Mutating a nanobody against a Crp-like helix-turn-helix domain protein

The target was a Crp-like helix-turn-helix domain protein from Hyphomicrobiales.

Target sequence: MHIHERLARWLLMSHDRVDGDEIILTHDFIALMLGVRRPSITTGLHLLEGKKLVRSERGRITIRDRRGLEDFAGEAYGKPEEEYSQLFGPQN

Starting nanobody (the binder), numbered sequentially along its chain: QVQLQESGGGLVQAGGSLRLSCAASGRTDILNAMGWFRQAPGKEREFVTAISLNDTSTNYADSVKGRFTISRDNAKNTAYLQMNSLKPEDTAVYYCAGTKSSRLTITELYRYWGQGTQVTVSS

Predicted structure:
């Protein structure tokens, strides 16, 4: 799974858990959660911004195009959750 | 955040029709889609149908195509499930659900759920 797809997945999962389109966090925090160096996160966010999928500001990432971000993440989003349910049964 | 309330369940004879409603309240602007799922006793909850709130596209499980129709009333934040030609196999608790995702058939991506309404189809 490519790091930029993992980043997109993480942003989508975060967006699922907040009210609205803003995710309050830092590049260092994202790097920690994904197990990568901070420059990799900065590069990934610039890529997603260039595609007009997100807007990255100091301490804040705004989801601009949810469907586009899901398309970018591909199977990285949704597929792992579905596979977990098949392996261990329904969680709810 | 978002509250979903189903209504319209009940007992109906095979071949009959029933219309379910799901009223959404609260922060409904965060939803991309509303859908219906069902769970029969001893079975996993399964996807029935969903409608995108942004572009009105729909998706149906193969087992209900041609018999069930999902629709919505954006002014009232309400989704409807028209169920025609009902079969005993359609007996289940029907749940309304909502998601921010465009992946309409993946149950695990629906974060908002109603309490469910019983639909029973007798022979």

All structures and outcomes here were computed by structure prediction, and no binding was measured.

Step 1. My read on S102R/R103F/R111F, all in the binder's CDR3, was a probable gain in predicted affinity. S102 had hydrogen-bonded to target E70, and R103 had formed a salt bridge with it. In a shifted pose, R102 lay against target Y77 and F103 against target Y77, G78 and Y84. R111 had touched target D16 but sat near the like charge of target R17, whereas F111 rested on target R17, V18 and D19. Binder D55 lost its salt bridge to target R67, while binder R27 gained one to target D21. Aromatic packing and relief of repulsion may both have helped, though this step could not separate them. The variant became the incumbent.

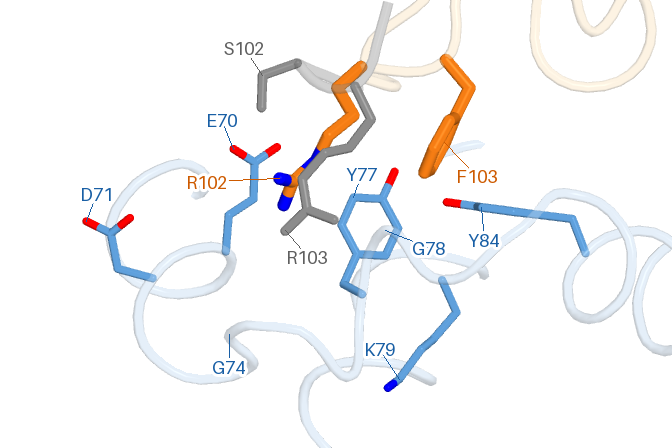
Binder R103F and S102R near target E70, Y77, G78 and Y84, with old side chains gray, new ones orange and target residues blue. Dashes in these pictures mark polar contacts in a single prediction; a bond that most other predictions lack is treated as absent in the text.

Step 2. With E108L/L109E, the binder was predicted to suffer a large loss of binding. In the incumbent's CDR3, E108 made no lasting contact and L109 only grazed target D16, R17 and Y84. The variant could not be placed reliably on the target. A glutamate near target D16 might have been repelled, but such sparse contacts explained little. Both mutations were dropped.

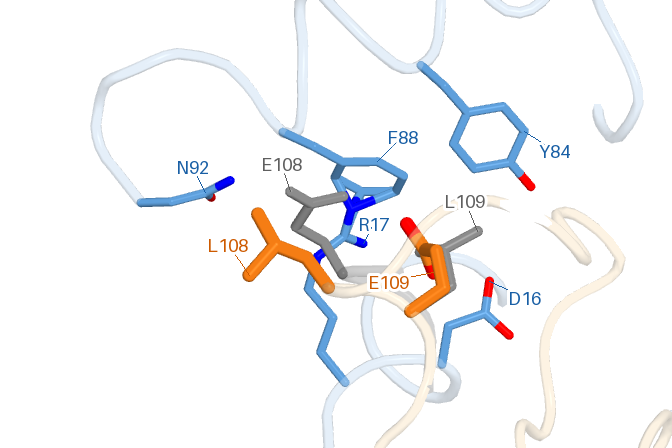
Binder E108L/L109E laid onto the earlier pose, near target D16, R17 and Y84.

Step 3. Predicted affinity following D29S/R102S turned out higher. Binder position 29, in CDR1, had no stable contact before or after. Restoring serine at 102 traded the arginine's contact with target Y77 for packing against target R67 and hydrogen bonds to target E70. The pose moved again, bringing binder S101 and L109 against target Y77 and binder I106 against target E82. The renewed bonds to E70 were a plausible cause, although D29S could have contributed indirectly. This became the incumbent.

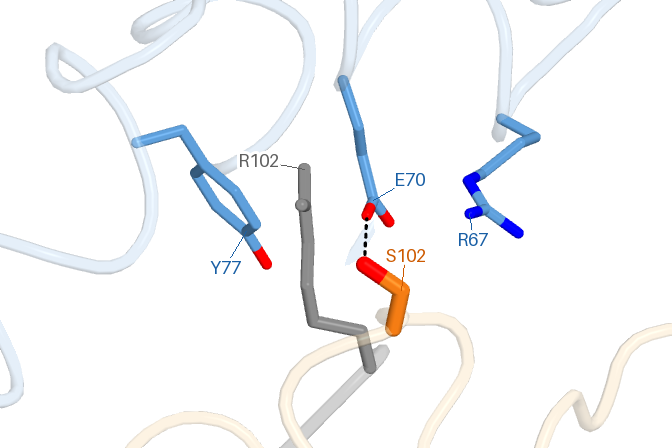
Binder R102S with target R67, E70 and Y77.

Step 4. I read E108Y as a large drop in predicted affinity. Binder E108 had only brushed target E81, Y84 and S85. The tyrosine did more, hydrogen-bonding to the backbone of target K79 and lying against target P80 and Y84. However, binder I106 lost target E81 and E82, and binder L109 also lost target E81. The ring seemed to win its contacts at its neighbours' expense, and the incumbent stayed.

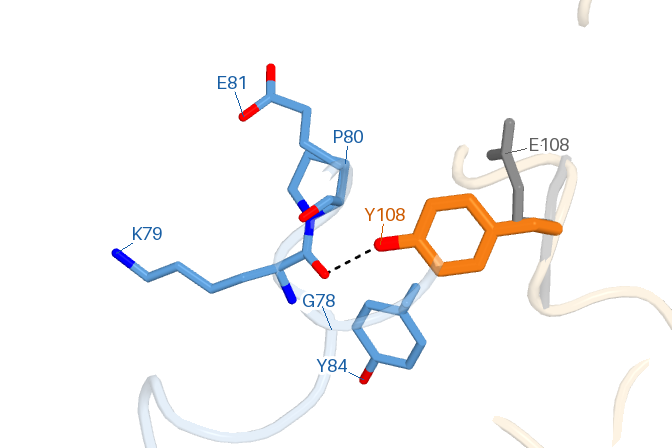
Binder E108Y near target K79, P80 and Y84, with the old binder laid onto the new pose.

Step 5. Taking on K100R/S102G/Y112P left the binder with far weaker predicted binding. In CDR3, K100 had leaned on target H15 and hydrogen-bonded to the backbone of target H15, V18 and G20. S102 had held target E70, while Y112 had scarcely reached target V18. No dependable pose emerged. With a charged group reshaped, a hydroxyl removed and the backbone stiffened all at once, no single cause could be assigned. The set was discarded.

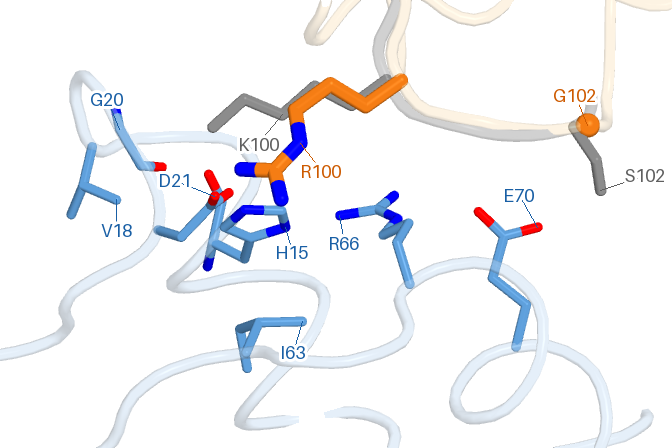
Binder K100R and S102G laid onto the earlier pose, near target H15, V18, G20 and E70.

Step 6. Modelled affinity after S101L/S102F/L109Y came out far lower. Binder S101 had rested against target Y77, S102 against target R67 and E70, and L109 against target Y77 and E81. Every replacement was larger, and phenylalanine lacked the hydroxyl that serine could offer to E70. Crowding was a reasonable guess, but the variant's placement was too uncertain to check it. The incumbent was retained.

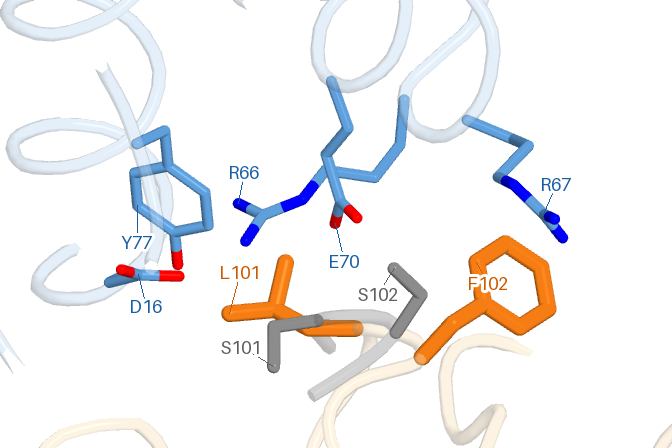
Binder S102F and S101L laid onto the earlier pose, near target R67, E70 and Y77.

Step 7. My reading of S101P/I106L was a steep fall in expected affinity. Binder S101 had touched target Y77, and I106 had lain against the helical target residues E81 and E82. The model found no convincing arrangement for the variant. Proline restricts the backbone and leucine branches at a different carbon from isoleucine, so either might have disturbed the fit of CDR3. Neither was kept.

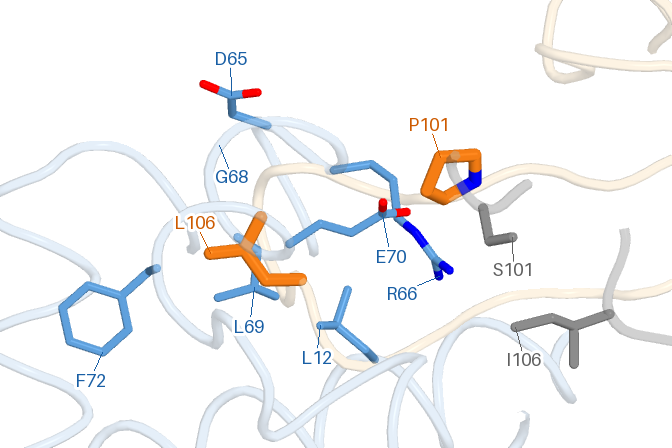
Binder I106L and S101P laid onto the earlier pose, with target R66, L69 and E70 among the residues drawn.

Step 8. Given I30G/E108D/F111R, the binder was expected to bind much more weakly. I30 in CDR1 had made no persistent contact and E108 only marginal ones, but F111 had covered target D16 and R17. The new pose was unreliable. Returning arginine to 111 may have revived the repulsion from target R17, though the other mutations could not be cleared. The incumbent stood.

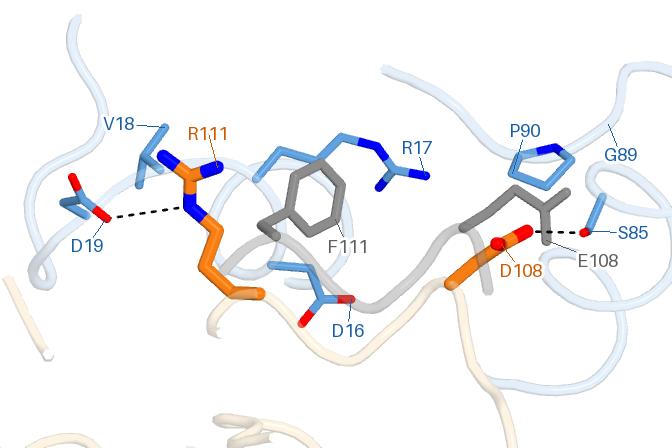
Binder F111R and E108D with target D16, R17, V18, D19 and S85.

Step 9. Computed affinity following K100R/S102T/F103Y was far lower. Each mutation was chemically conservative, yet each altered an engaged binder residue: K100 at the target backbone around V18, S102 at target E70, and F103 on target Y77 and G78. No trustworthy complex resulted. This stretch of CDR3 appeared sensitive to small additions of bulk, although the responsible position remained unknown. All were dropped.

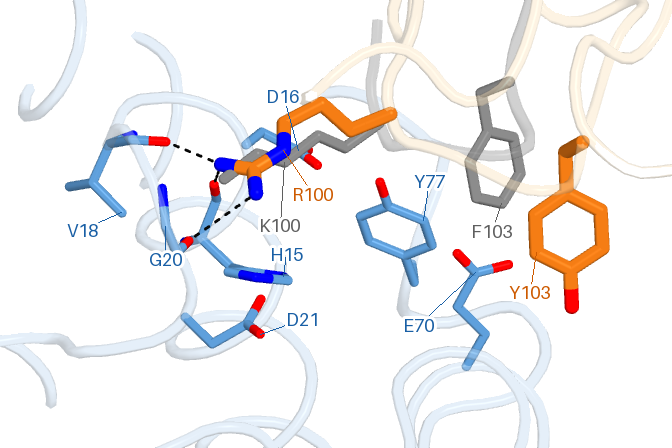
Binder K100R and F103Y with target H15, V18, G20, E70 and Y77.

Step 10. I took S101D to be a large loss in predicted affinity. Binder S101 lay against target Y77 in the incumbent and had hydrogen-bonded to target E70 in the starting design. With aspartate there, the model could not settle on a pose. A carboxylate so near E70 was probably unwelcome, and the earlier leucine and proline variants were also consistent with a site suited to a small, neutral, polar residue. Serine stayed.

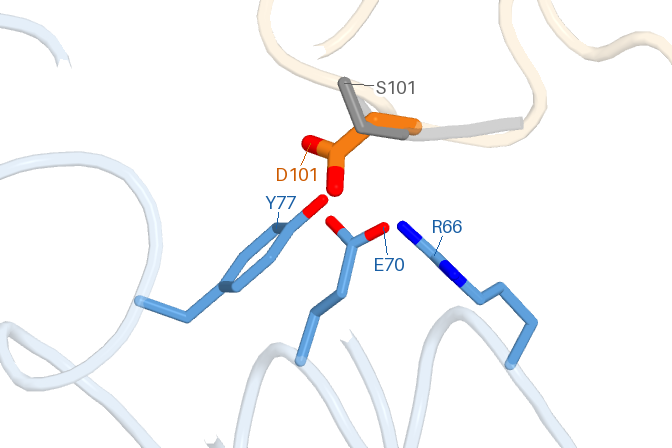
Binder S101D laid onto the earlier pose, beside target R66, E70 and Y77.

Step 11. With K100R/S102G in place, the binder was predicted to lose much of its binding. These mutations again replaced the residues that bonded to the target's H15, V18 and G20 backbone and to target E70, and again the placement was doubtful. The result showed that Y112P had not been needed for the loss in step 5, but it left the arginine and glycine unseparated. The incumbent was unchanged.

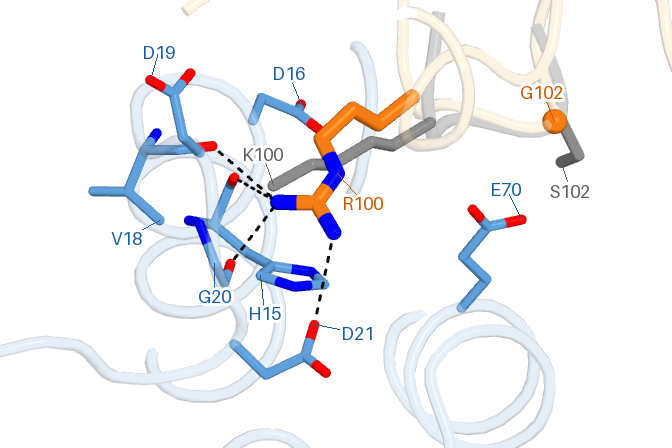
Binder K100R/S102G with target H15, V18, G20 and E70.

Step 12. Predicted affinity after F103R proved far lower. Binder F103 had lain on the target loop at Y77 and G78. The arginine still touched Y77, formed a salt bridge with target E70 and hydrogen-bonded to the backbone of target E70, G74 and Y77. Meanwhile, binder S101 exchanged target Y77 for E70, and binder I106 lost target E81 and E82. The ring apparently seated CDR3 better than these polar bonds, which carry a cost in displaced water. This lone reversal supported R103F from step 1, and phenylalanine remained.

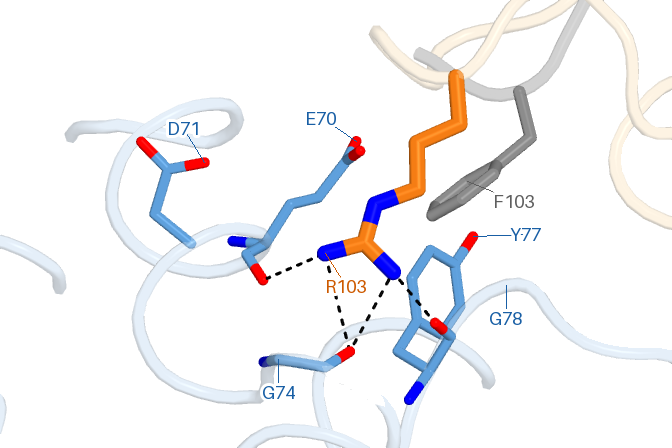
Binder F103R with target E70, G74, Y77 and G78.

Step 13. My read on F111Q was a probable loss in predicted affinity. Binder F111 had covered target D16 and R17, whereas glutamine barely reached D16. As the pose shifted, binder Y112 gained hydrogen bonds to target D19 and the G20 backbone, but binder S101 and L109 left target Y77. Since glutamine is neutral, the phenylalanine probably offered useful packing beyond simply avoiding repulsion. It was retained.

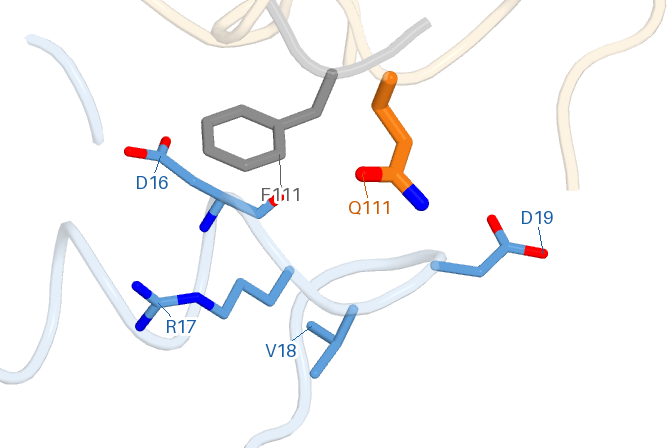
Binder F111Q with target D16, R17, V18 and D19.

Step 14. On taking L109A, the binder showed a large improvement in predicted binding. L109 had rested on target Y77 and E81, whereas the alanine touched target D16. Binder S101 now hydrogen-bonded to target Y77, binder T105 gained a hydrogen bond to target E82, and binder F111 moved off target D16 and onto V18. Removing bulk seemed to let the rest of CDR3 settle more favorably. The variant became the incumbent.

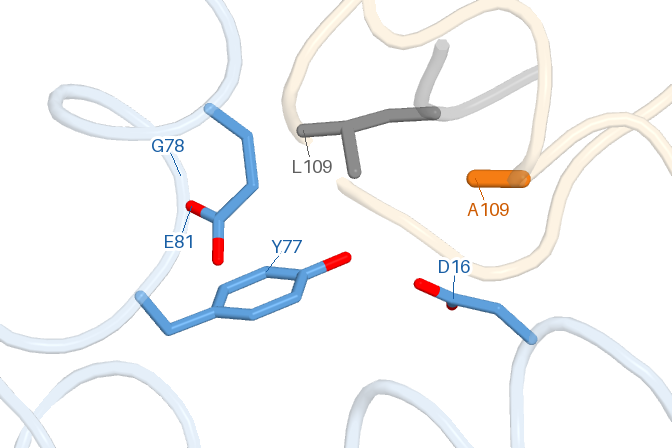
Binder L109A with target D16, Y77, G78 and E81.

Step 15. Expected affinity following K100L was far lower. Leucine could not replace the hydrogen bonds from binder K100 to the backbone of target H15, V18 and G20, and no credible pose was found. As a lone mutation, it suggested that the lysine's compact ammonium group was an anchor, well matched to backbone oxygens where the target helix gave way to a loop. Lysine was kept.

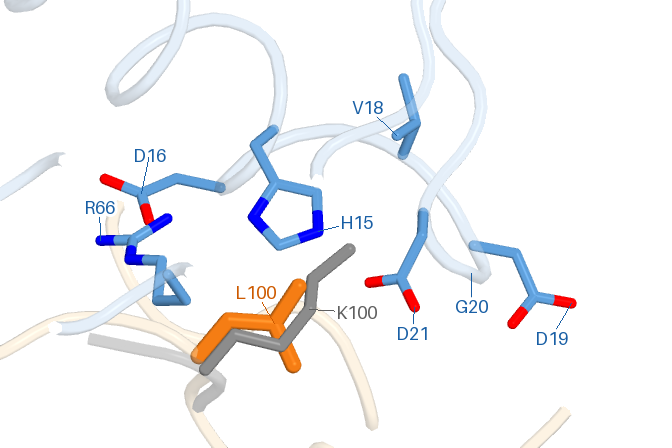
Binder K100L laid onto the earlier pose, near target H15, V18 and G20.

Step 16. I read K100T/I106H/F111E as a severe loss in predicted affinity. It removed the binder's lysine anchor, the isoleucine lying on target Y77, G78 and E81, and the ring covering target R17, V18 and D19. The resulting pose was uncertain. Threonine was probably too short to stand in for lysine, and glutamate may have been repelled by target D19, but the effects could not be separated. The incumbent stayed.

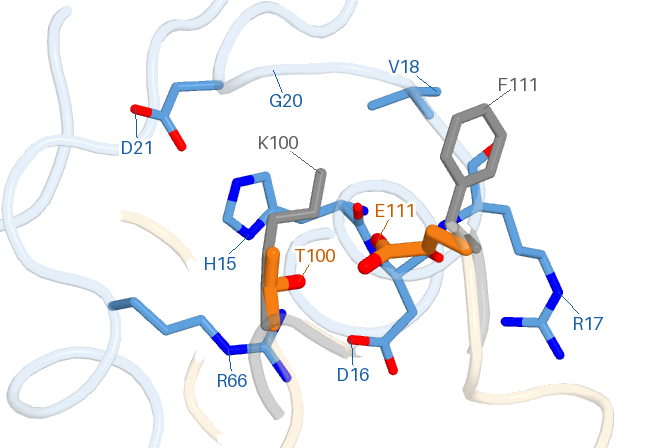
Binder K100T and F111E laid onto the earlier pose, near target H15, R17, V18 and G20.

The best design was the incumbent from step 14, which differed from the start by D29S/R103F/L109A/R111F. Its modelled interface was confident, and its predicted binding was far better than the starting nanobody's.

Final sequence: QVQLQESGGGLVQAGGSLRLSCAASGRTSILNAMGWFRQAPGKEREFVTAISLNDTSTNYADSVKGRFTISRDNAKNTAYLQMNSLKPEDTAVYYCAGTKSSFLTITEAYFYWGQGTQVTVSS

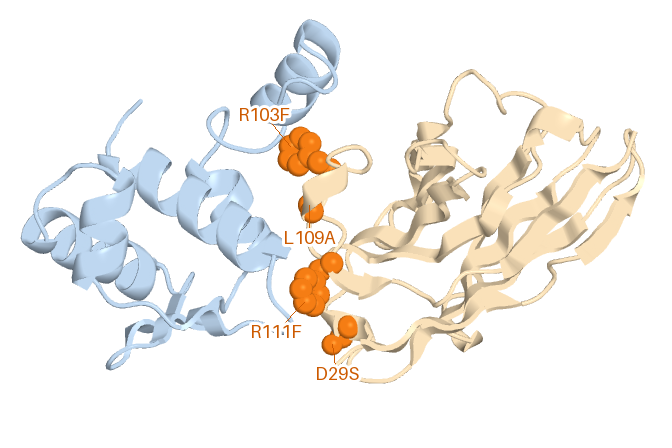
The whole final complex, with the target pale blue, the binder pale orange and the side chains that differ from the start as orange spheres.

The predictions favored a binder whose CDR3 spanned two target patches. At the first, target H15 to D21, they favored lysine at binder 100 for backbone hydrogen bonds, phenylalanine at 111 over target R17, V18 and D19, and a small alanine at 109 beside target D16. Binder Q1, R27, I30 and Y112 added contacts along target D19 to D21, though their individual worth was not isolated.

At the second patch, target E70 to E82, the predictions favored small hydroxyl side chains, with binder S101 bonding to target Y77, S102 to target E70 and T105 to target E82. These accompanied nonpolar packing by binder F103 and I106 on target Y77 and G78.

Single mutations argued against leucine at binder 100, aspartate at 101, arginine at 103, tyrosine at 108, leucine at 109 and glutamine at 111. Arginine at 100 and replacements for S102 or I106 were suspect only on the evidence of combined mutations. Above all, the predictions discouraged buying new contacts at one position by unseating the rest of CDR3.